# Side-chain chemistry at an antibody interface with a viral DUF559 protein

A surface that mixes hydrocarbon with polar groups asks two things of a binder: to cover the nonpolar patches, and to replace the hydrogen bonds that polar groups lose when water is displaced. The site considered here, on a viral DUF559 domain-containing protein, poses this problem to an antibody Fv across helices, strands and loops. All structures and binding outcomes below are computational estimates, and none has been measured.

Target: MAAKLSNVGQALQLLGFSYVTEHKFHPVRHWRFDYALPQLGIAIEYEGLYSKKSRHTSIKGFREDCRKYNEAALLGWVVIRVTNDMLKSGEVLDYLKKIQNVE

Starting design: VH: EVQLVESGGGLVQPGGSLRLSCVASGFTFSRYMMNWVRQAPGKGLEWLSYIDFGSDFAYYADSVKGRFTISRDNAKNSMYLQMNSLRAEDTAVYYCVRLVSLIRMLRSKNDSASWGQGTLVTVSS VL: DIVMTQSPLSLPVTPGEPASISCRSSQSLLQGSNNLLDWYLQKPGQSPQLLIYLASRRASGVPDRFSGSGSGTDFTLKISRVEAEDVGVYYCMQRTLGNTFGQGTRLEIK

This is the structural model for those sequences.
């Protein structure tokens, strides 16, 4: 099936997930997940930026993202990070199906 | 061993306020979403609210939105329920509940749900 | 909010006989390939205990005479041979985004 997906929310809807957007998850930092499935413990982050060249600001942003995801892991979240290529190809659907597989 | 101990219940008049506490032990409190559930005498279970790990992000049942506020203090391994504008229908035993996410249930077959013993709130003139 | 409807609300059973409890939701509980539906038993004087999660998976320590089935909006809990210790109130609970319990089914020995 070659569904055209414009955003992660469409992928979640196609697979029948209930989700929230801009989900605050940290007690101190102002970090948010783009999408969260709280009862499942799954978060989805859209990585829309293709940073081919790093400036000081981009390196700083990358480092903050690493801290964000490490803290999410320590809090028990499983974070799926999705690029534009993964949306276009439908690869995001494969990850969403696999993460919930109990077998 | 997981333990959840509720406190703060008692008799209160309609329109009054009451604050419930739940003290947790035997697990890493900050890594779990926490819930309040109540049961009116002779009645069924009613889920009220949950609060995310260490954030102020919370969900509420329609029956208590705007009147009840869930909060937590991870340093004290405690969760709270502030109940305002109480009504007779809020009379119930209130349970502190730790529910486990799907991912954790799949990893650990035994790590699913833990309930406290409950604390009684009576709203009566 | 998703409404959960159980039937029957009262279930008298002769020991050794099977029992079946139905649970229906106002919306599908299917999240991808999993149904987010739990079953709880509250024995007299006790806090509720989890019996079944993900519609069909038995929690640890739960006897195999308990089984869950169903998908989407219709779910069933079955007890193949009811024992005296099974007395209590059975609740289904959906946990898709918020949580909702059914009204409960009181199982009693005739």
């Amino acid at each position: 099936m070659a569904a055209k997906l414009s955003n992660v929310g469409q992928a979640l809807q196609l697979l029948g997930f209930s989700y929230v957007t801009e989900h605050k998850f940290h007690p101190v930092r102002h970090w948010r997940f783009d999408y969260a499935l709280p009862q499942l413990g799954i978060a989805i982050e859209y990585e829309g930026l293709y940073s081919k060249k790093s400036r000081h600001t981009s390196i700083k942003g990358f480092r903050e993202d690493c801290r964000k995801y490490n803290e999410a892991a320590l809090l028990g979240w499983v974070v799926i990070r999705v690029t534009n290529d993964m949306l276009k190809s439908g690869e995001v659907l494969d990850y969403l199906k696999k993460i919930q597989n109990v077998e | 061993e997981v333990q959840l101990v509720e406190s703060g219940g008692g008799l209160v008049q309609p329109g009054g306020s009451l604050r419930l506490s739940c003290v947790a032990s035997g697990f890493t409190f900050s890594r779990y979403m926490m819930n309040w559930v109540r049961q009116a005498p002779g009645k069924g279970l009613e889920w009220l609210s949950y609060i995310d790990f260490g954030s102020d992000f919370a969900y509420y049942a329609d029956s208590v939105k705007g009147r009840f506020t869930i909060s937590r203090d991870n340093a004290k391994n405690s969760m709270y329920l502030q109940m305002n504008s109480l009504r007779a229908e809020d009379t119930a035993v209130y349970y502190c509940v730790r529910l486990v996410s799907l991912i954790r249930m799949l990893r650990s077959k035994n790590d699913s749900a833990s309930w406290g013993q409950g604390t009684l709130v009576t709203v009566s003139s | 909010d998703i409404v959960m409807t159980q039937s029957p609300l009262s279930l008298p059973v002769t020991p050794g006989e099977p029992a079946s409890i139905s649970c229906r939701s106002s919306q599908s509980l299917l999240q991808g390939s999993n149904n987010l539906l739990d079953w709880y038993l509250q024995k007299p004087g006790q806090s509720p205990q989890l019996l079944i999660y993900l519609a069909s998976r038995r929690a640890s320590g739960v006897p195999d005479r308990f089984s869950g089935s169903g998908s989407g909006t219709d779910f069933t809990l079955k007890i193949s041979r009811v024992e005296a210790e099974d007395v209590g109130v059975y609740y289904c609970m959906q946990r898709t985004l918020g949580n909702t319990f059914g009204q409960g089914t009181r199982l009693e020995i005739k």

Numbering is sequential along each chain. Antibody residues are marked VH or VL, and unmarked residues belong to the target. The starting design is the first lead.

## 1. VH Y59E and VL N34T

VH Y59, in CDR-H2, has no steady contact, while VL N34, in CDR-L1, hydrogen-bonds to the Q100 backbone. Against the starting design, predicted binding is far weaker. No reliable pose emerges, so the cause cannot be traced, and the lead is unchanged.

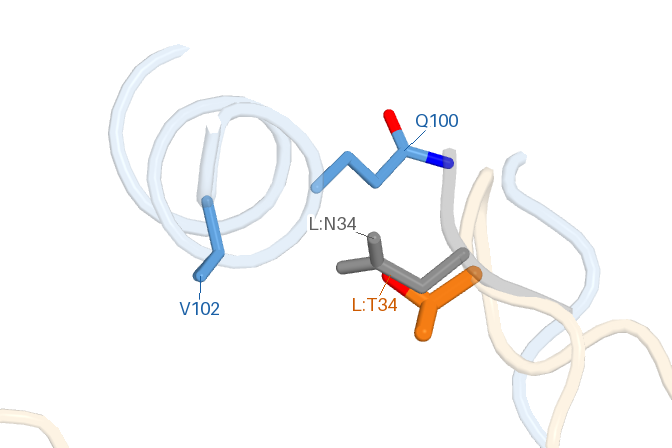
VL N34T near target Q100 and V102, with the old side chain gray, the new one orange and target residues blue. Here and below, any dashes link polar atoms that lie close in one sampled model; the text follows the consensus of the predictions, so the two can differ.

## 2. VH S30K, VH M33I and VL G98T

In CDR-H1, VH S30 grazes L75 and VH M33 packs against P38; VL G98, in CDR-L3, grazes Q39. For this binder, the combination is predicted to help binding, and it becomes the current lead.

The lysine packs against L75, plausibly through its hydrocarbon stem, and VH Y50 now meets Q39. The isoleucine and threonine make only glancing contacts, and no mutation can be credited alone.

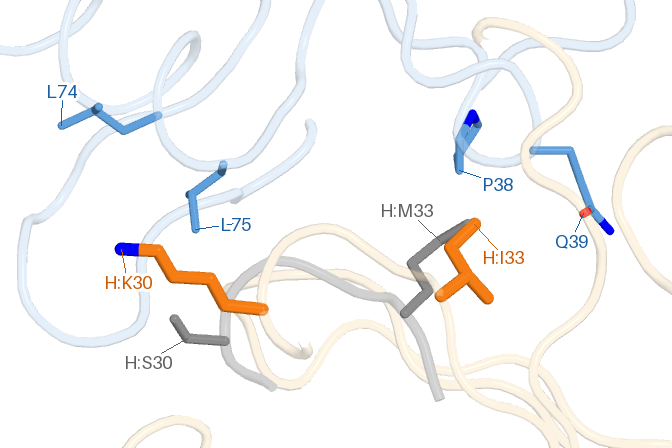
VH M33I and S30K beside target P38, Q39, L74 and L75.

## 3. VH D52M and VL S33D

VH D52, in CDR-H2, hydrogen-bonds to H23 and lies against W77. VL S33 bonds to Q100 through its backbone. With the current lead as baseline, the pair raises predicted affinity and is carried forward.

Methionine gives up the H23 bond but covers both P38 and W77, rings that probably suit a flexible nonpolar chain better than a carboxylate. The VL aspartate keeps the backbone bond and adds one to N101, so either mutation may contribute.

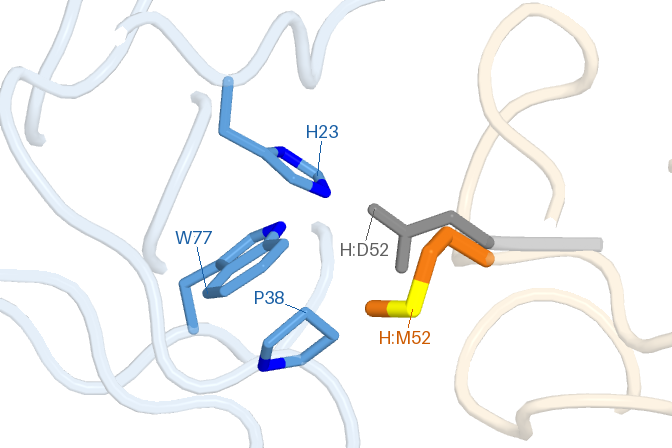
VH D52M among target H23, P38 and W77.

## 4. VH I103T and VL L36M

VH I103, in CDR-H3, now only brushes L40 and I99, and VL L36 has no steady contact. Relative to the current lead, modelled binding is stronger, and this variant takes over.

Threonine packs against L40, while methionine skims L40 and Q100. The neighboring VH R104 gains packing on V78 and I99 and a bond to the I99 backbone, suggesting that the benefit comes partly from resettling the loop.

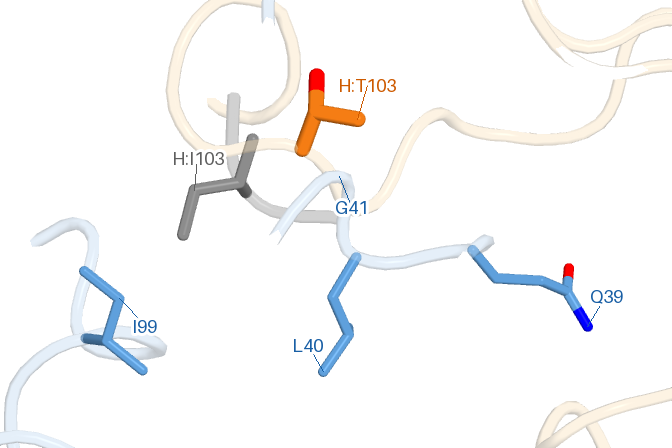
VH I103T near target Q39, L40, G41 and I99.

## 5. VH M52Q, VH F53Q and VH R107E

VH M52 covers P38 and W77, and VH F53 spans G41, L75, G76 and W77. VH R107, in CDR-H3, packs against V102 and bonds to the Q100 backbone. These mutations are predicted to hinder binding and are discarded.

VH Q52 keeps its packing and adds a bond to the P38 backbone, but VH Q53 retains only L75 and the glutamate disengages. Lost packing probably outweighs the new bond.

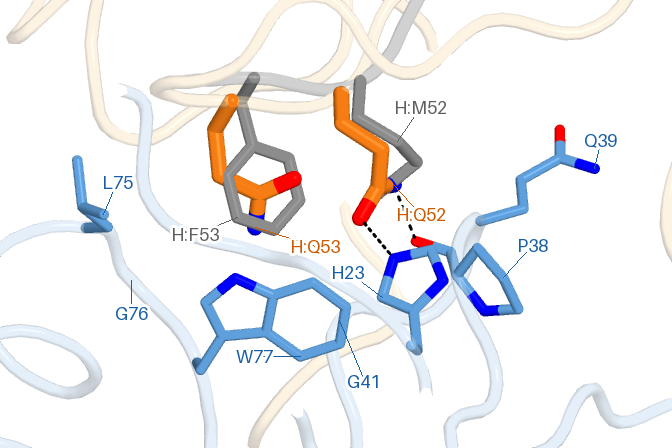
VH F53Q and M52Q with target H23, P38, Q39, G41, L75, G76 and W77.

## 6. VL G32Y, VL R95T and VL T96N

VL G32 shares a backbone hydrogen bond with L15. In CDR-L3, VL R95 and the backbone of VL T96 both bond to Q39. Predicted affinity stays near baseline, and the current lead stands.

Tyrosine preserves the L15 bond and packs against L15, F17 and K97. Both CDR-L3 replacements reach Q39 through their backbones, and the asparagine also bonds to S18. Losses elsewhere, including VH R104 packing on I99, may offset these gains.

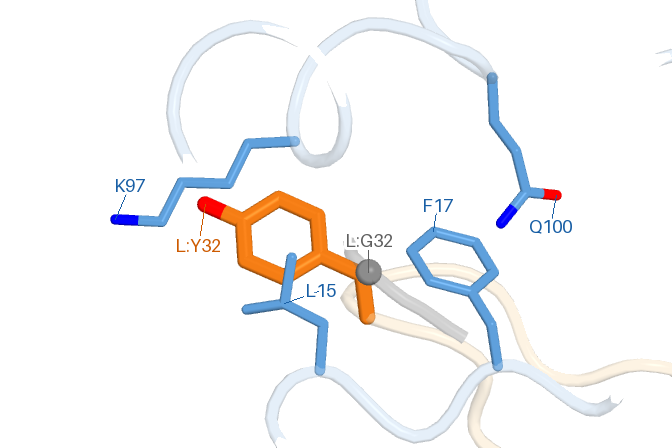
VL G32Y beside target L15, F17, K97 and Q100.

## 7. VH Y50Q and VH R107S

VH Y50, in CDR-H2, rests against Q39, while VH R107 engages Q100 and V102. Against the current lead, predicted binding is weaker, so neither mutation is kept.

Glutamine trades packing for a hydrogen bond to Q39, and serine makes no steady contact. As in variant 5, shortening VH position 107 uncovers V102, a plausible part of the cost.

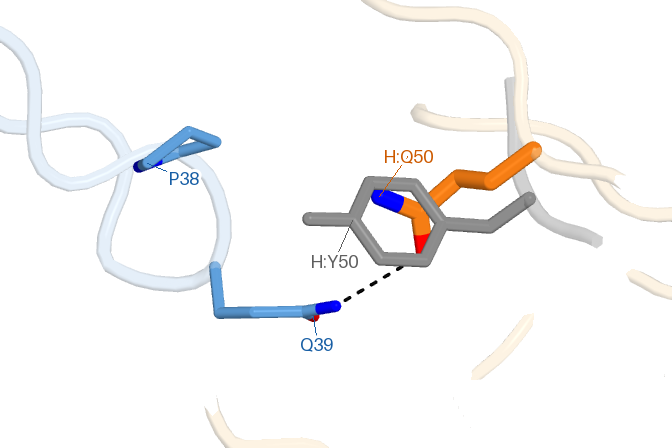
VH Y50Q next to target P38 and Q39.

## 8. VH F53Y and VL N34L

VH F53 occupies the patch around L75 and W77, while VL N34 packs against and hydrogen-bonds to Q100. The pair is predicted to hinder binding severely and is dropped.

Tyrosine retains only W77, perhaps because its hydroxyl fits the patch poorly. Leucine, whose side chain cannot hydrogen-bond, packs against L40 instead of Q100. Either loss could be responsible.

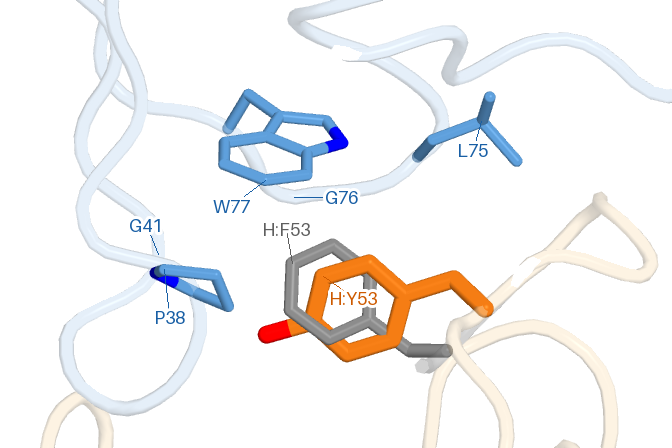
VH F53Y with target P38, G41, L75, G76 and W77.

## 9. VH T103L, VH R107W and VL G32W

VH T103 packs against L40, VH R107 contacts Q100 and V102, and VL G32 bonds to L15. This variant keeps computed affinity near baseline and does not replace the current lead.

Leucine maintains the L40 contact, and the VL tryptophan behaves like the earlier tyrosine. The VH tryptophan loses the Q100 bond but still covers V102, suggesting that reach matters more than charge here.

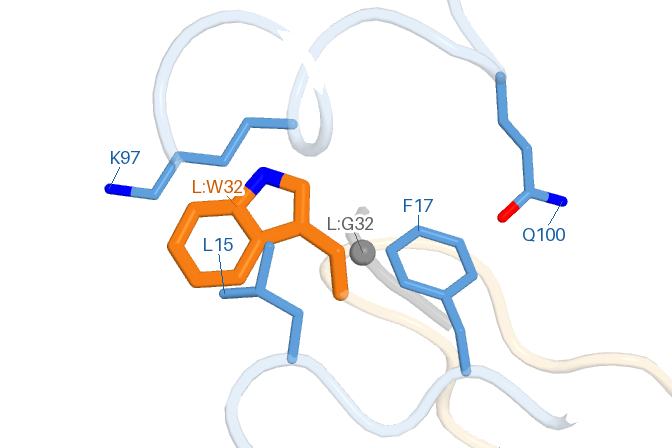
VL G32W beside target L15, F17, K97 and Q100.

## 10. VH Y50I, VH G54T and VL N34G

VH Y50 packs against Q39, VH G54 in CDR-H2 skims F25, P27 and L75, and VL N34 holds Q100. Compared with the current lead, modelled binding is far weaker, and the variant is set aside.

Threonine packs against L75, but isoleucine only grazes Q39 and glycine loses the Q100 bond. The recurrence of a large loss with VL N34 replaced points toward its amide.

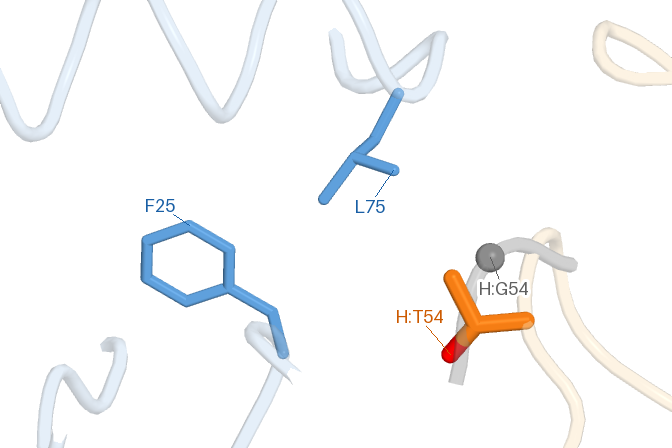
VH G54T near target F25 and L75.

## 11. VH F53L and VL N34L

VH F53 lies across G41, L75, G76 and W77, and VL N34 bonds to Q100. These mutations are expected to hinder binding greatly, and the current lead remains.

The VH leucine only brushes F25 and L75, so an aliphatic chain seems a poor substitute for the flat ring. The VL leucine again turns to L40. Because variant 8 shares VL N34L, that mutation could explain both results.

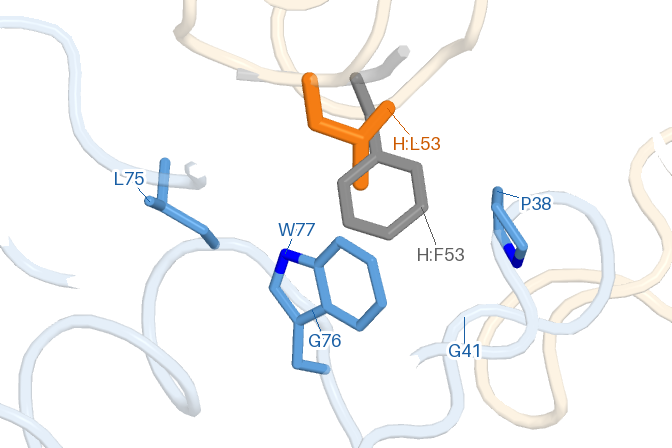
VH F53L with target P38, G41, L75, G76 and W77.

## 12. VH F57Y and VH Y59L

In CDR-H2, VH F57 packs against H23, while VH Y59 now bonds to H23 and packs against V20 and P38. Predicted affinity holds near baseline, leaving the current lead in place.

The new tyrosine preserves the H23 packing, whereas leucine makes no steady contact. The VH Y59 contacts therefore appear dispensable, although new bonds to Q39 and the K24 backbone may compensate.

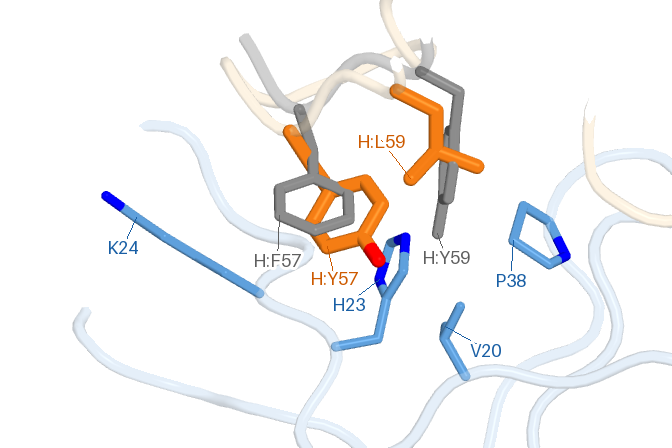
VH F57Y and Y59L among target V20, H23, K24 and P38.

## 13. VL D33I and VL N99K

VL D33 now only grazes Q100, and VL N99, in CDR-L3, hydrogen-bonds to Q39. Against the current lead, predicted binding is weaker, so both mutations are discarded.

Isoleucine packs against K97, Q100 and N101 and bonds to Q100 through its backbone. Lysine, however, loses Q39, as do VH I33 and VH Y50. Disruption around this glutamine is the likelier cause.

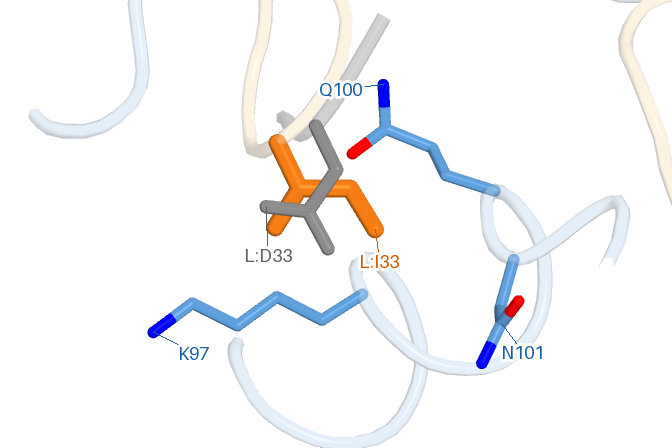
VL D33I near target K97, Q100 and N101.

## 14. VH L102A, VL L30T and VL L97G

VH L102, in CDR-H3, packs against L40, and VL L97, in CDR-L3, against V20 and P38. VL L30, in CDR-L1, brushes L15 and G16. The combination is predicted to hinder binding severely and is not retained.

Threonine keeps the same light contacts, but alanine leaves L40 and glycine offers only a backbone bond to Q39. Uncovering two nonpolar patches probably explains the loss.

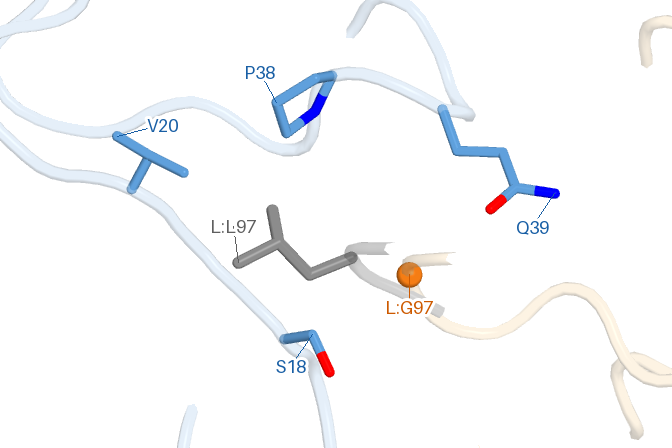
VL L97G with target S18, V20, P38 and Q39.

## 15. VH R104Y and VL R95K

VH R104 packs against V78 and I99 and bonds to the I99 and N101 backbones; VL R95 bonds to Q39. Computed affinity remains near baseline, and the current lead is kept.

Tyrosine preserves the packing without the bonds, and lysine only grazes Q39. Nonpolar cover may be the main role of VH position 104, though VH R107 takes over bonding to the I99 backbone.

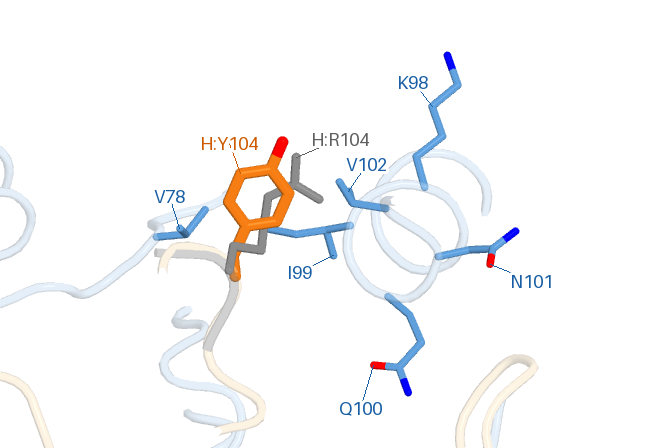
VH R104Y beside target V78, K98, I99, Q100, N101 and V102.

## 16. VH M52D, VL R95N and VL N99S

VH M52 covers P38 and W77, while VL R95 and VL N99 both bond to Q39. Relative to the current lead, predicted binding is far weaker, and the variant is dropped.

Aspartate recovers the H23 bond at the expense of the packing, and both VL bonds to Q39 disappear. Since other replacements of VL R95 are tolerated, VH M52D and VL N99S are the likelier causes.

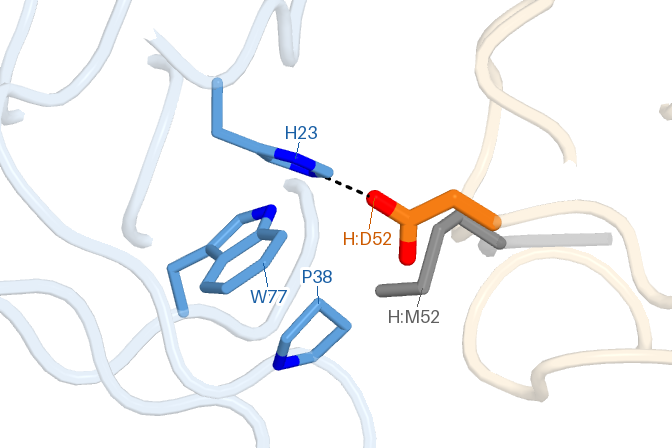
VH M52D among target H23, P38 and W77.

## What the target asks of a binder

Variant 4 is the best design overall, with a confidently modelled interface and much stronger predicted binding than the start. It carries VH S30K, M33I, D52M and I103T, together with VL S33D, L36M and G98T.

Final design: VH: EVQLVESGGGLVQPGGSLRLSCVASGFTFKRYIMNWVRQAPGKGLEWLSYIMFGSDFAYYADSVKGRFTISRDNAKNSMYLQMNSLRAEDTAVYYCVRLVSLTRMLRSKNDSASWGQGTLVTVSS VL: DIVMTQSPLSLPVTPGEPASISCRSSQSLLQGDNNMLDWYLQKPGQSPQLLIYLASRRASGVPDRFSGSGSGTDFTLKISRVEAEDVGVYYCMQRTLTNTFGQGTRLEIK

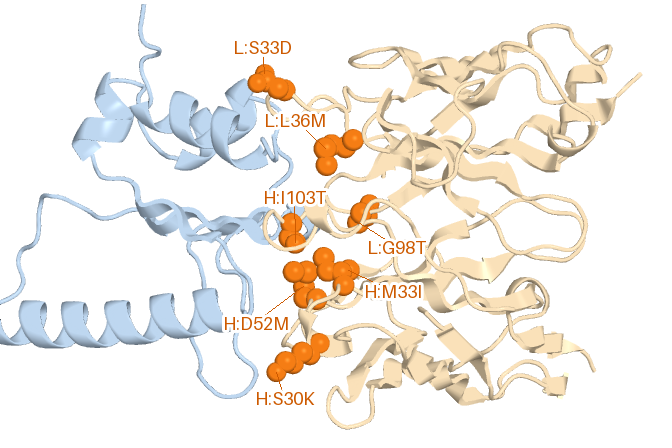
The final complex, with the target pale blue, the binder pale orange and side chains that differ from the start as orange spheres.

Because every variant combines mutations, preferences at single positions remain inferences. The predictions favor nonpolar cover from methionine at VH 52 over P38 and W77, phenylalanine at VH 53 around L75, and leucines at VH 102 and VL 97 over L40, V20 and P38. They also favor tyrosine at VH 50 against Q39, asparagines at VL 34 and VL 99 to bond with Q100 and Q39, and arginine or a large aromatic at VH 104 and VH 107 to reach V78, I99 and V102.

VL 32, VL 95, VH 57 and VH 103 tolerate some substitution, without predicted gain over the final design. The predictions argue against replacing either asparagine, shortening the side chains that cover nonpolar patches, or trading that cover for an isolated hydrogen bond.